An exposed strand edge beside a helix poses two chemical problems: its backbone needs hydrogen-bond partners, and the neighbouring surface mixes nonpolar side chains with charged ones. The target, a DUF302 domain-containing protein from Hyphomicrobiales, offers such a site to a 64-residue minibinder, whose first strand pairs with that edge.

Target sequence: MRKTIGALRGEGFGIITEIDVKKTLKEKLGVEFRNYRILGACNPKLAYEALQLEGKIGTMLPCNVVVNEIAQGRTEVAAIDPVASMQAIDNPQLKQSAERVRTLLQNVIESLKG

Starting binder: MRIYFVAVLDGDNVYLLTYAVDRNGTVTVLDMWVKRRDKLLRASQMSPAERAEALAAIREARRQ

Backbone model:
């Protein structure tokens, strides 16, 4: 967890929200779930550029990074490639911004190797 | 199509994976690296047993 937050900050992302899915499911449904956290990561400059180009882009923001304990002692950290996901919006002006975010997210994930 | 960048942290081992999922749920691995202690290997440099172990661990966790 701390390595992931540090990696995000090192690439210019602030953590603007955090969702504790295990806690939420326990509170709302009374069910047990594995440790699963969603980090809302935001690079302010890139987010501002995207908001200027596509009014509904906030439906795909912030950049979510998932930290998921898939088995005891085994943790998965995952991010989606925004270039691939933004094809659904059909706004070619977003491509450059999405490519910059893709590169930063790849760097975050790769840095976790140590 | 969805593309994911993934790290799996498993003790002293780190698996780095890029994979695509199409609309049928079919998974294609686009790139894979394994770091064991201080040794970093791309999938093309792994033994078949090492590749199978990494894919099995990932597939078990991500089965659709």
């Amino acid at each position: 967890m701390r390595k992931t937050i540090g990696a995000l900050r090192g690439e210019g992302f602030g953590i603007i929200t955090e969702i504790d899915v295990k806690k939420t499911l326990k509170e709302k449904l009374g069910v047990e779930f594995r440790n699963y956290r969603i980090l809302g990561a935001c690079n302010p400059k890139l987010a501002y550029e995207a908001l200027q180009l596509e009014g509904k882009i906030g439906t795909m923001l912030p950049c979510n990074v998932v930290v998921n304990e898939i088995a005891q002692g085994r943790t998965e950290v995952a991010a989606i490639d925004p270039v691939a996901s933004m094809q659904a919006i059909d706004n070619p002006q977003l491509k450059q911004s999405a490519e910059r975010v893709r590169t930063l997210l790849q760097n975050v994930i790769e840095s976790l190797k140590g | 199509m969805r593309i994911y960048f993934v790290a799996v942290l498993d003790g002293d081992n780190v698996y780095l994976l890029t994979y695509a999922v199409d609309r049928n749920g079919t998974v294609t691995v686009l790139d894979m690296w394994v770091k064991r202690r201080d040794k970093l290997l791309r999938a093309s440099q792994m033994s078949p047993a090492e590749r199978a172990e990494a894919l099995a661990a990932i597939r078990e966790a991500r089965r659709q």

All structures and outcomes here are computed predictions, with no affinity measurements behind them. Each step makes substitutions in the incumbent, the best binder so far, and is judged against it.

Q: What follows from changing valine 8 to leucine and alanine 57 to isoleucine?

A: Predicted affinity rises, and this design becomes the incumbent. Leu8, on the first strand, keeps valine's contacts with target Arg74 and Glu76, while helix position 57 still only grazes Arg74. Binder Gly11 gains a backbone hydrogen bond to target Gly73, and binder Ala61 leaves target Ile70. Longer backbone pairing may contribute, but neither substitution can be credited alone.

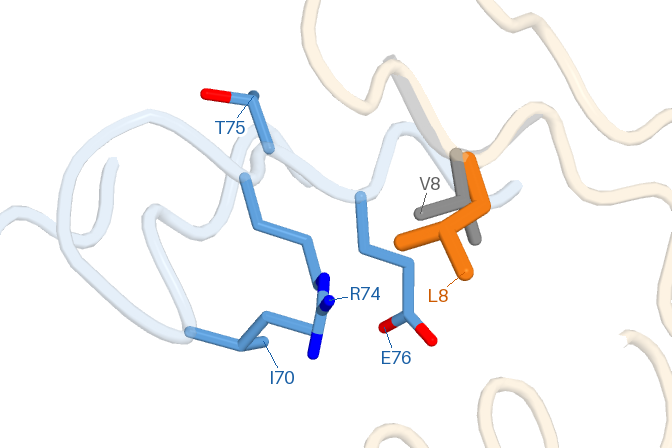
Valine 8 (gray, old) to leucine (orange, new), with target Ile70, Arg74, Thr75 and Glu76 in blue. Here and below, any dashes link polar atoms that lie close in one sampled model; the text follows the consensus of the predictions, so the two can differ.

Q: What about phenylalanine 5 to valine, with glycine 11 to threonine?

A: Predicted affinity falls sharply. No reliable pose emerges, so only the old contacts offer clues. Binder Phe5 lies against target Asp81, Arg102, Gln106 and Ile109, a spread that valine probably cannot span. Threonine may also restrict the loop where Gly11 bonds to the target.

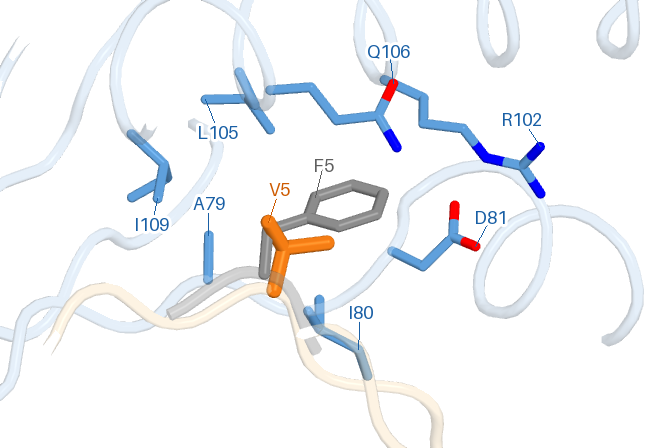
Phenylalanine 5 to valine, with target Asp81, Arg102, Gln106 and Ile109.

Q: How do valine 6 to serine and aspartate 10 to leucine fare?

A: They are expected to hurt. Ser6 adds a hydrogen bond to target Glu76, but uncharged Leu10 loses the salt bridge to target Arg74. Hydrogen bonds to the target backbone at Gly73 and Lys113 also disappear, and these losses plausibly outweigh the gain.

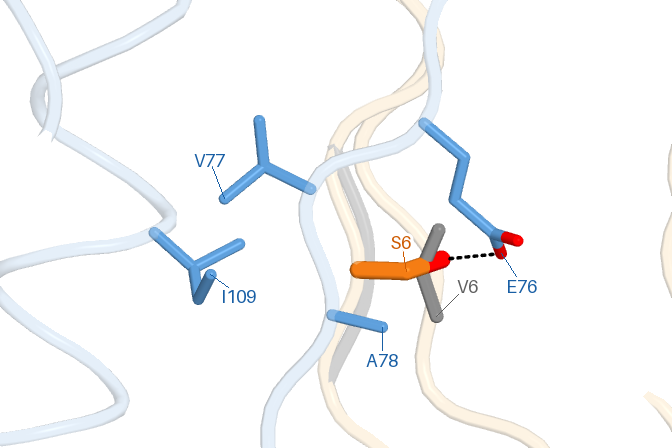
Valine 6 to serine, with target Glu76, Val77 and Ala78.

Q: What happens on changing phenylalanine 5 to leucine and leucine 16 to tyrosine?

A: Predicted affinity decreases. Leu5 keeps the backbone bond to target Ala79 but trades the ring's broad packing for contact with target Leu105. On the second strand, Tyr16 bonds to the backbone of target Leu112 and gives up packing against Lys113, as does binder Lys35. Poorer coverage of the target helix may be responsible.

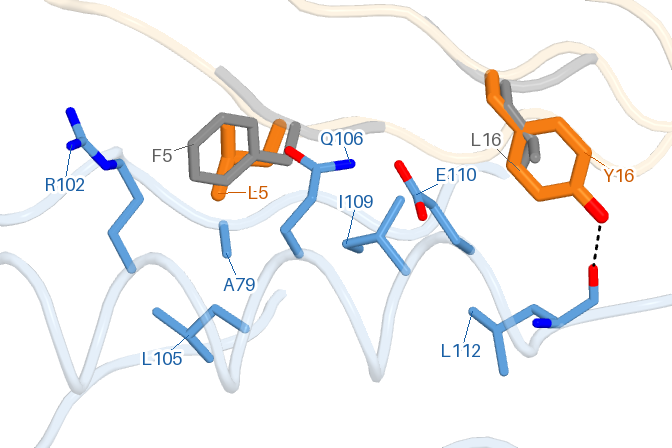
Phenylalanine 5 to leucine and leucine 16 to tyrosine, with target Leu105, Ile109, Glu110 and Leu112.

Q: And tryptophan 33 to tyrosine, with leucine 40 to arginine?

A: Predicted affinity increases, and both substitutions join the incumbent. On the third strand, Tyr33 rests against target Lys113, whereas tryptophan has no steady contact. On the fourth, Arg40 forms a salt bridge with target Glu110, although it also nears the positive Lys113. Together these contacts seem to outweigh that repulsion and the loss of binder Gly11's backbone bond.

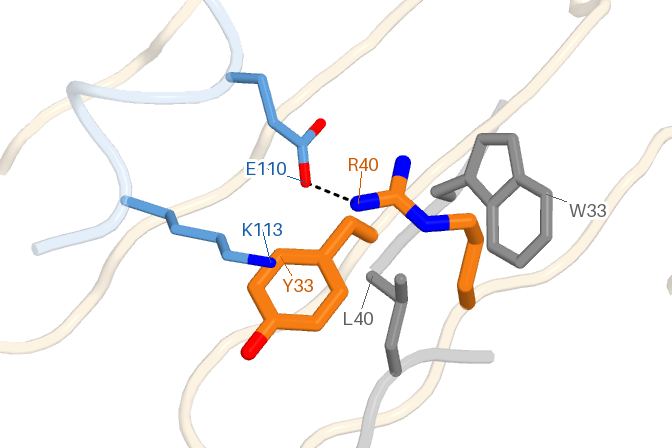
Leucine 40 to arginine and tryptophan 33 to tyrosine, with target Glu110 and Lys113 and the old binder overlaid on the new pose.

Q: What comes of alanine 7 to methionine and lysine 35 to glutamine?

A: This pair is expected to hurt. Met7 keeps the backbone bond to target Val77 and the packing against Leu112. Gln35, in a binder loop, still bonds to the backbone of target Lys113. The contacts do not explain the decline.

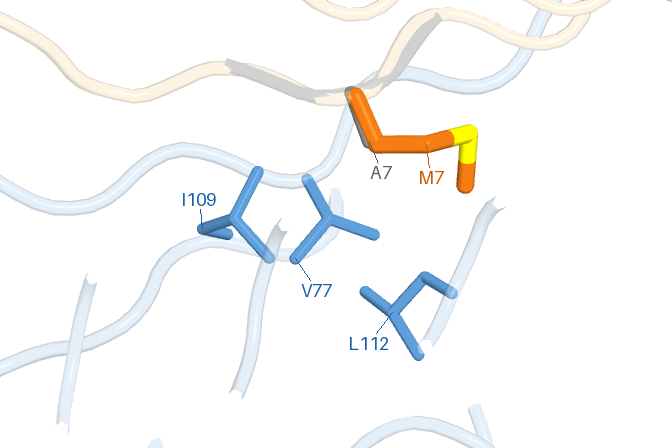
Alanine 7 to methionine, with target Val77, Ile109 and Leu112.

Q: How does the binder respond to tyrosine 33 to arginine and alanine 61 to leucine?

A: Its predicted affinity falls. Arg33 forms a salt bridge with target Glu110 as binder Arg40 loses its own, and it sits near the like charge of target Lys113. Similarly, helix residue Leu61 meets target Glu76 as binder Leu8 lets go. These exchanges may add little, and a new bridge from binder Glu60 to target Arg74 does not rescue the design.

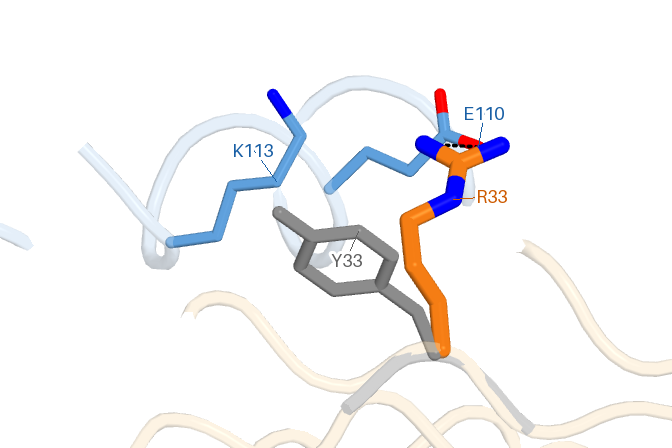
Tyrosine 33 to arginine, with target Glu110 and Lys113.

Q: What about leucine 8 to threonine, with lysine 35 to glutamine?

A: Predicted affinity decreases. Thr8 touches target Arg74 instead of Glu76, Gln35 keeps its hydrogen bond, and the bridge to target Glu110 passes from binder Arg40 to Arg42. Less nonpolar surface at 8 or the missing charge at 35 could matter, but this step cannot separate them.

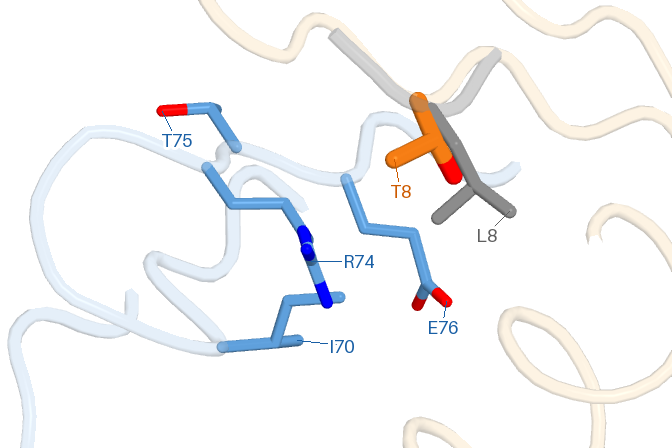
Leucine 8 to threonine, with target Ile70, Arg74 and Glu76.

Q: What is the effect of isoleucine 3 to leucine and tyrosine 4 to glutamine?

A: Predicted affinity falls steeply. Leu3 holds the backbone bond to target Asp81 but loses Ala84. Gln4 merely brushes target Ile80, against which tyrosine packs. This end of the binder strand appears to need nonpolar packing as well as backbone pairing.

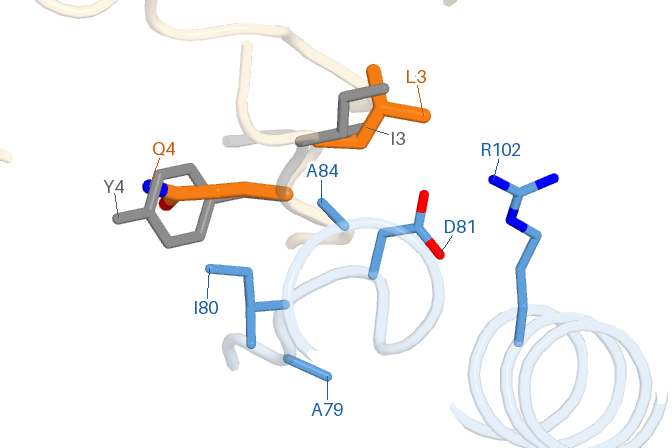
Isoleucine 3 to leucine and tyrosine 4 to glutamine, with target Ile80, Asp81 and Ala84.

Q: How do leucine 16 to methionine and lysine 35 to glutamine fare?

A: They are expected to hurt considerably. Met16 adds contact with target Ile109, but Gln35 lacks the bond to the target backbone at Lys113, and binder Arg40 loses its bridge to Glu110. Those polar losses may dominate, even though binder Tyr33 gains a hydrogen bond to that glutamate.

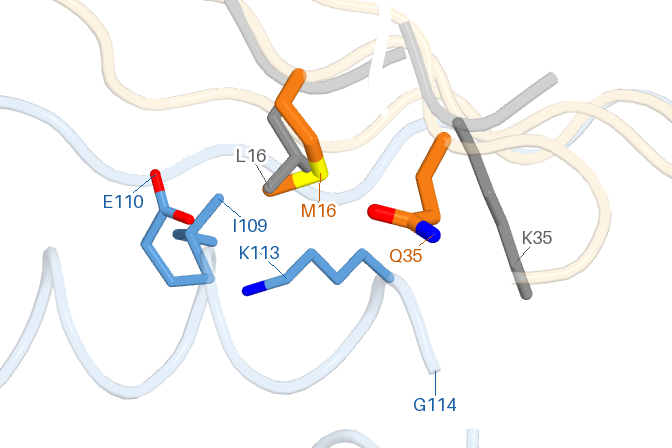
Leucine 16 to methionine and lysine 35 to glutamine, with target Ile109, Glu110 and Lys113.

Q: And leucine 16 to asparagine, with lysine 35 to aspartate?

A: Predicted affinity decreases greatly. Asn16 bonds to the backbone of target Ile109 but abandons leucine's packing against Glu110 and Lys113. Despite its opposite charge, Asp35 scarcely reaches Lys113 and loses the hydrogen bond there. Short polar groups seem ill suited to covering these long target side chains.

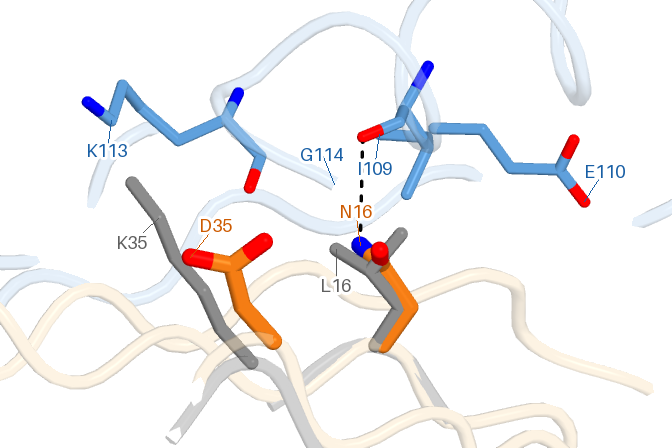
Leucine 16 to asparagine and lysine 35 to aspartate, with target Ile109, Glu110 and Lys113.

Q: What follows from isoleucine 3 to threonine and tyrosine 33 to tryptophan?

A: The step is expected to hurt. Thr3 stays bonded to target Asp81 but loses Ala84, while Trp33 still lies against target Lys113. Leucine at 3 also loses Ala84, suggesting that isoleucine's shape matters, though neither variant isolates it.

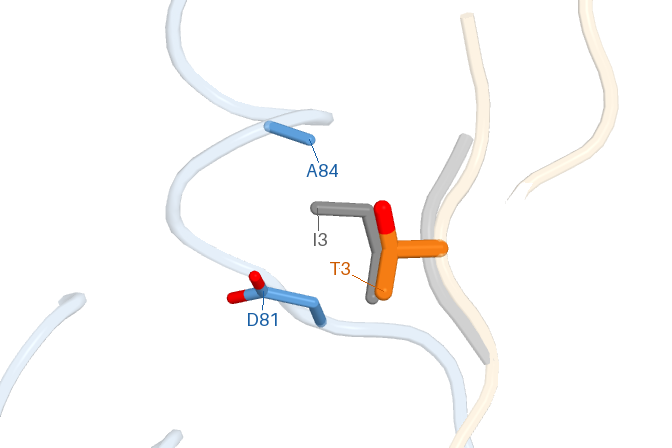
Isoleucine 3 to threonine, with target Asp81 and Ala84.

Q: What comes of phenylalanine 5 to isoleucine and alanine 7 to methionine?

A: There is a large fall in predicted affinity. The binder cannot be placed with confidence, so its new contacts are unknown. Met7 allows a pose in an earlier step, whereas both designs with a beta-branched residue at 5 lack one. Replacing the ring with a side chain that forks near the backbone is therefore the likelier cause.

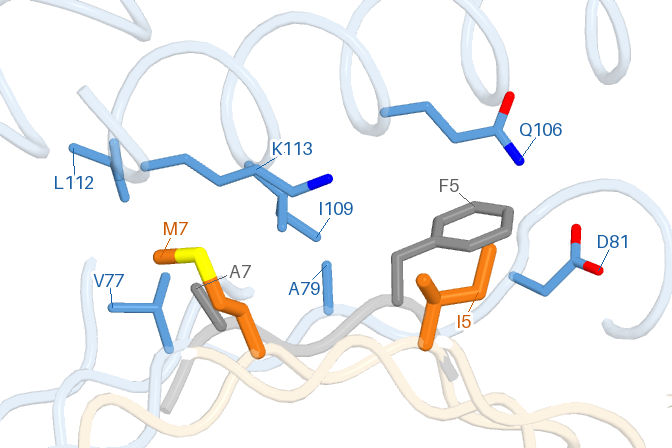
Phenylalanine 5 to isoleucine and alanine 7 to methionine, with target Val77, Ala79, Ile109 and Leu112.

Q: What happens with methionine 1 to tyrosine and valine 6 to tryptophan?

A: Predicted affinity falls a long way. Terminal Tyr1 hardly meets the target. Trp6 hydrogen-bonds to target Glu76 but loses Ala78, while binder Ala7 leaves target Leu112 and binder Arg40 loses its salt bridge. The bulky ring may shift how the binder sits.

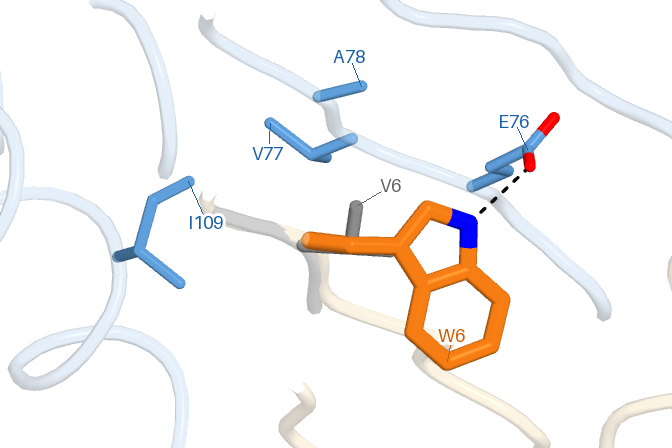
Valine 6 to tryptophan, with target Glu76, Val77 and Ala78.

Q: What about tyrosine 33 to tryptophan, with serine 44 to glycine?

A: Predicted affinity decreases. Trp33 keeps contact with target Lys113, but binder Lys35 loses its bond to that residue's backbone. Loop position 44 has no lasting target contact either way. Both returns to tryptophan fare worse, which hints at a preference for tyrosine, although glycine could also loosen the loop.

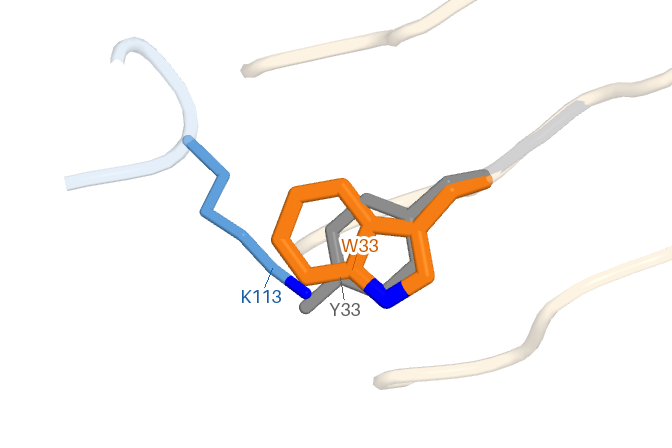
Tyrosine 33 to tryptophan, with target Lys113.

Q: How do aspartate 10 to lysine and arginine 40 to lysine fare?

A: They are expected to hurt badly. Lys10 puts a positive charge beside target Arg74, replacing a salt bridge with likely repulsion. Lys40 keeps arginine's charge yet loses the bridge to target Glu110, perhaps because it is shorter. Either loss or both could account for the result.

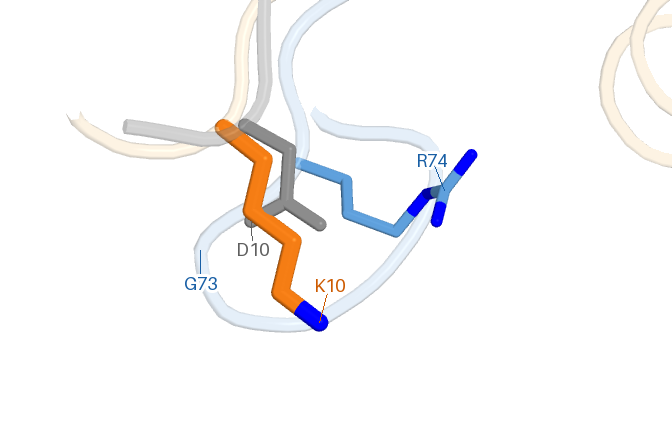
Aspartate 10 to lysine, with target Gly73 and Arg74.

The best design overall is the incumbent from the fifth step, with predicted affinity far above that of the start. It carries valine 8 to leucine, tryptophan 33 to tyrosine, leucine 40 to arginine and alanine 57 to isoleucine, and its interface is modelled with confidence.

Final binder: MRIYFVALLDGDNVYLLTYAVDRNGTVTVLDMYVKRRDKRLRASQMSPAERAEALAIIREARRQ

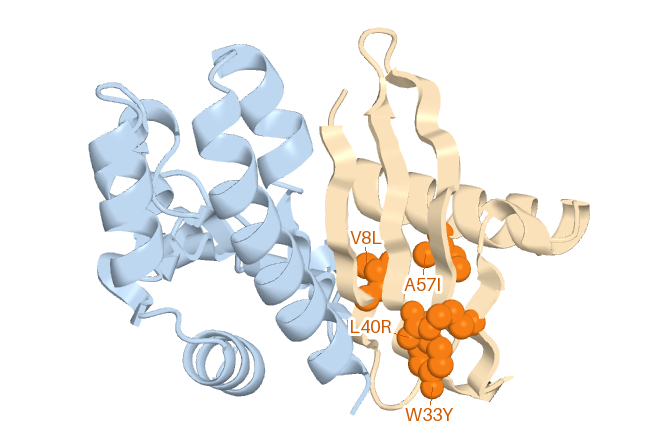
The final complex, with the target pale blue, the binder pale orange and side chains that differ from the start as orange spheres.

The predictions favor a binder strand whose backbone at positions 3, 5, 7 and 9 pairs with target Asp81, Ala79, Val77 and Thr75. Because substitutions come in pairs, individual side-chain preferences are inferences. Along that strand, they point to isoleucine at 3 against target Ala84, an aromatic ring at 4 against Ile80, and phenylalanine at 5 reaching the target helix. Small nonpolar residues suit 6 and 7, leucine suits 8, and an acid at 10 complements target Arg74.

Around target Glu110 and Lys113, the predictions favor packing from binder Leu16 and Tyr33, a hydrogen bond from Lys35 and a salt bridge from Arg40. They disfavor aliphatic replacements at 5, a bulky ring at 6, positive charge at 10, short polar residues at 16 and 35, and an arginine at 33 competing for Glu110.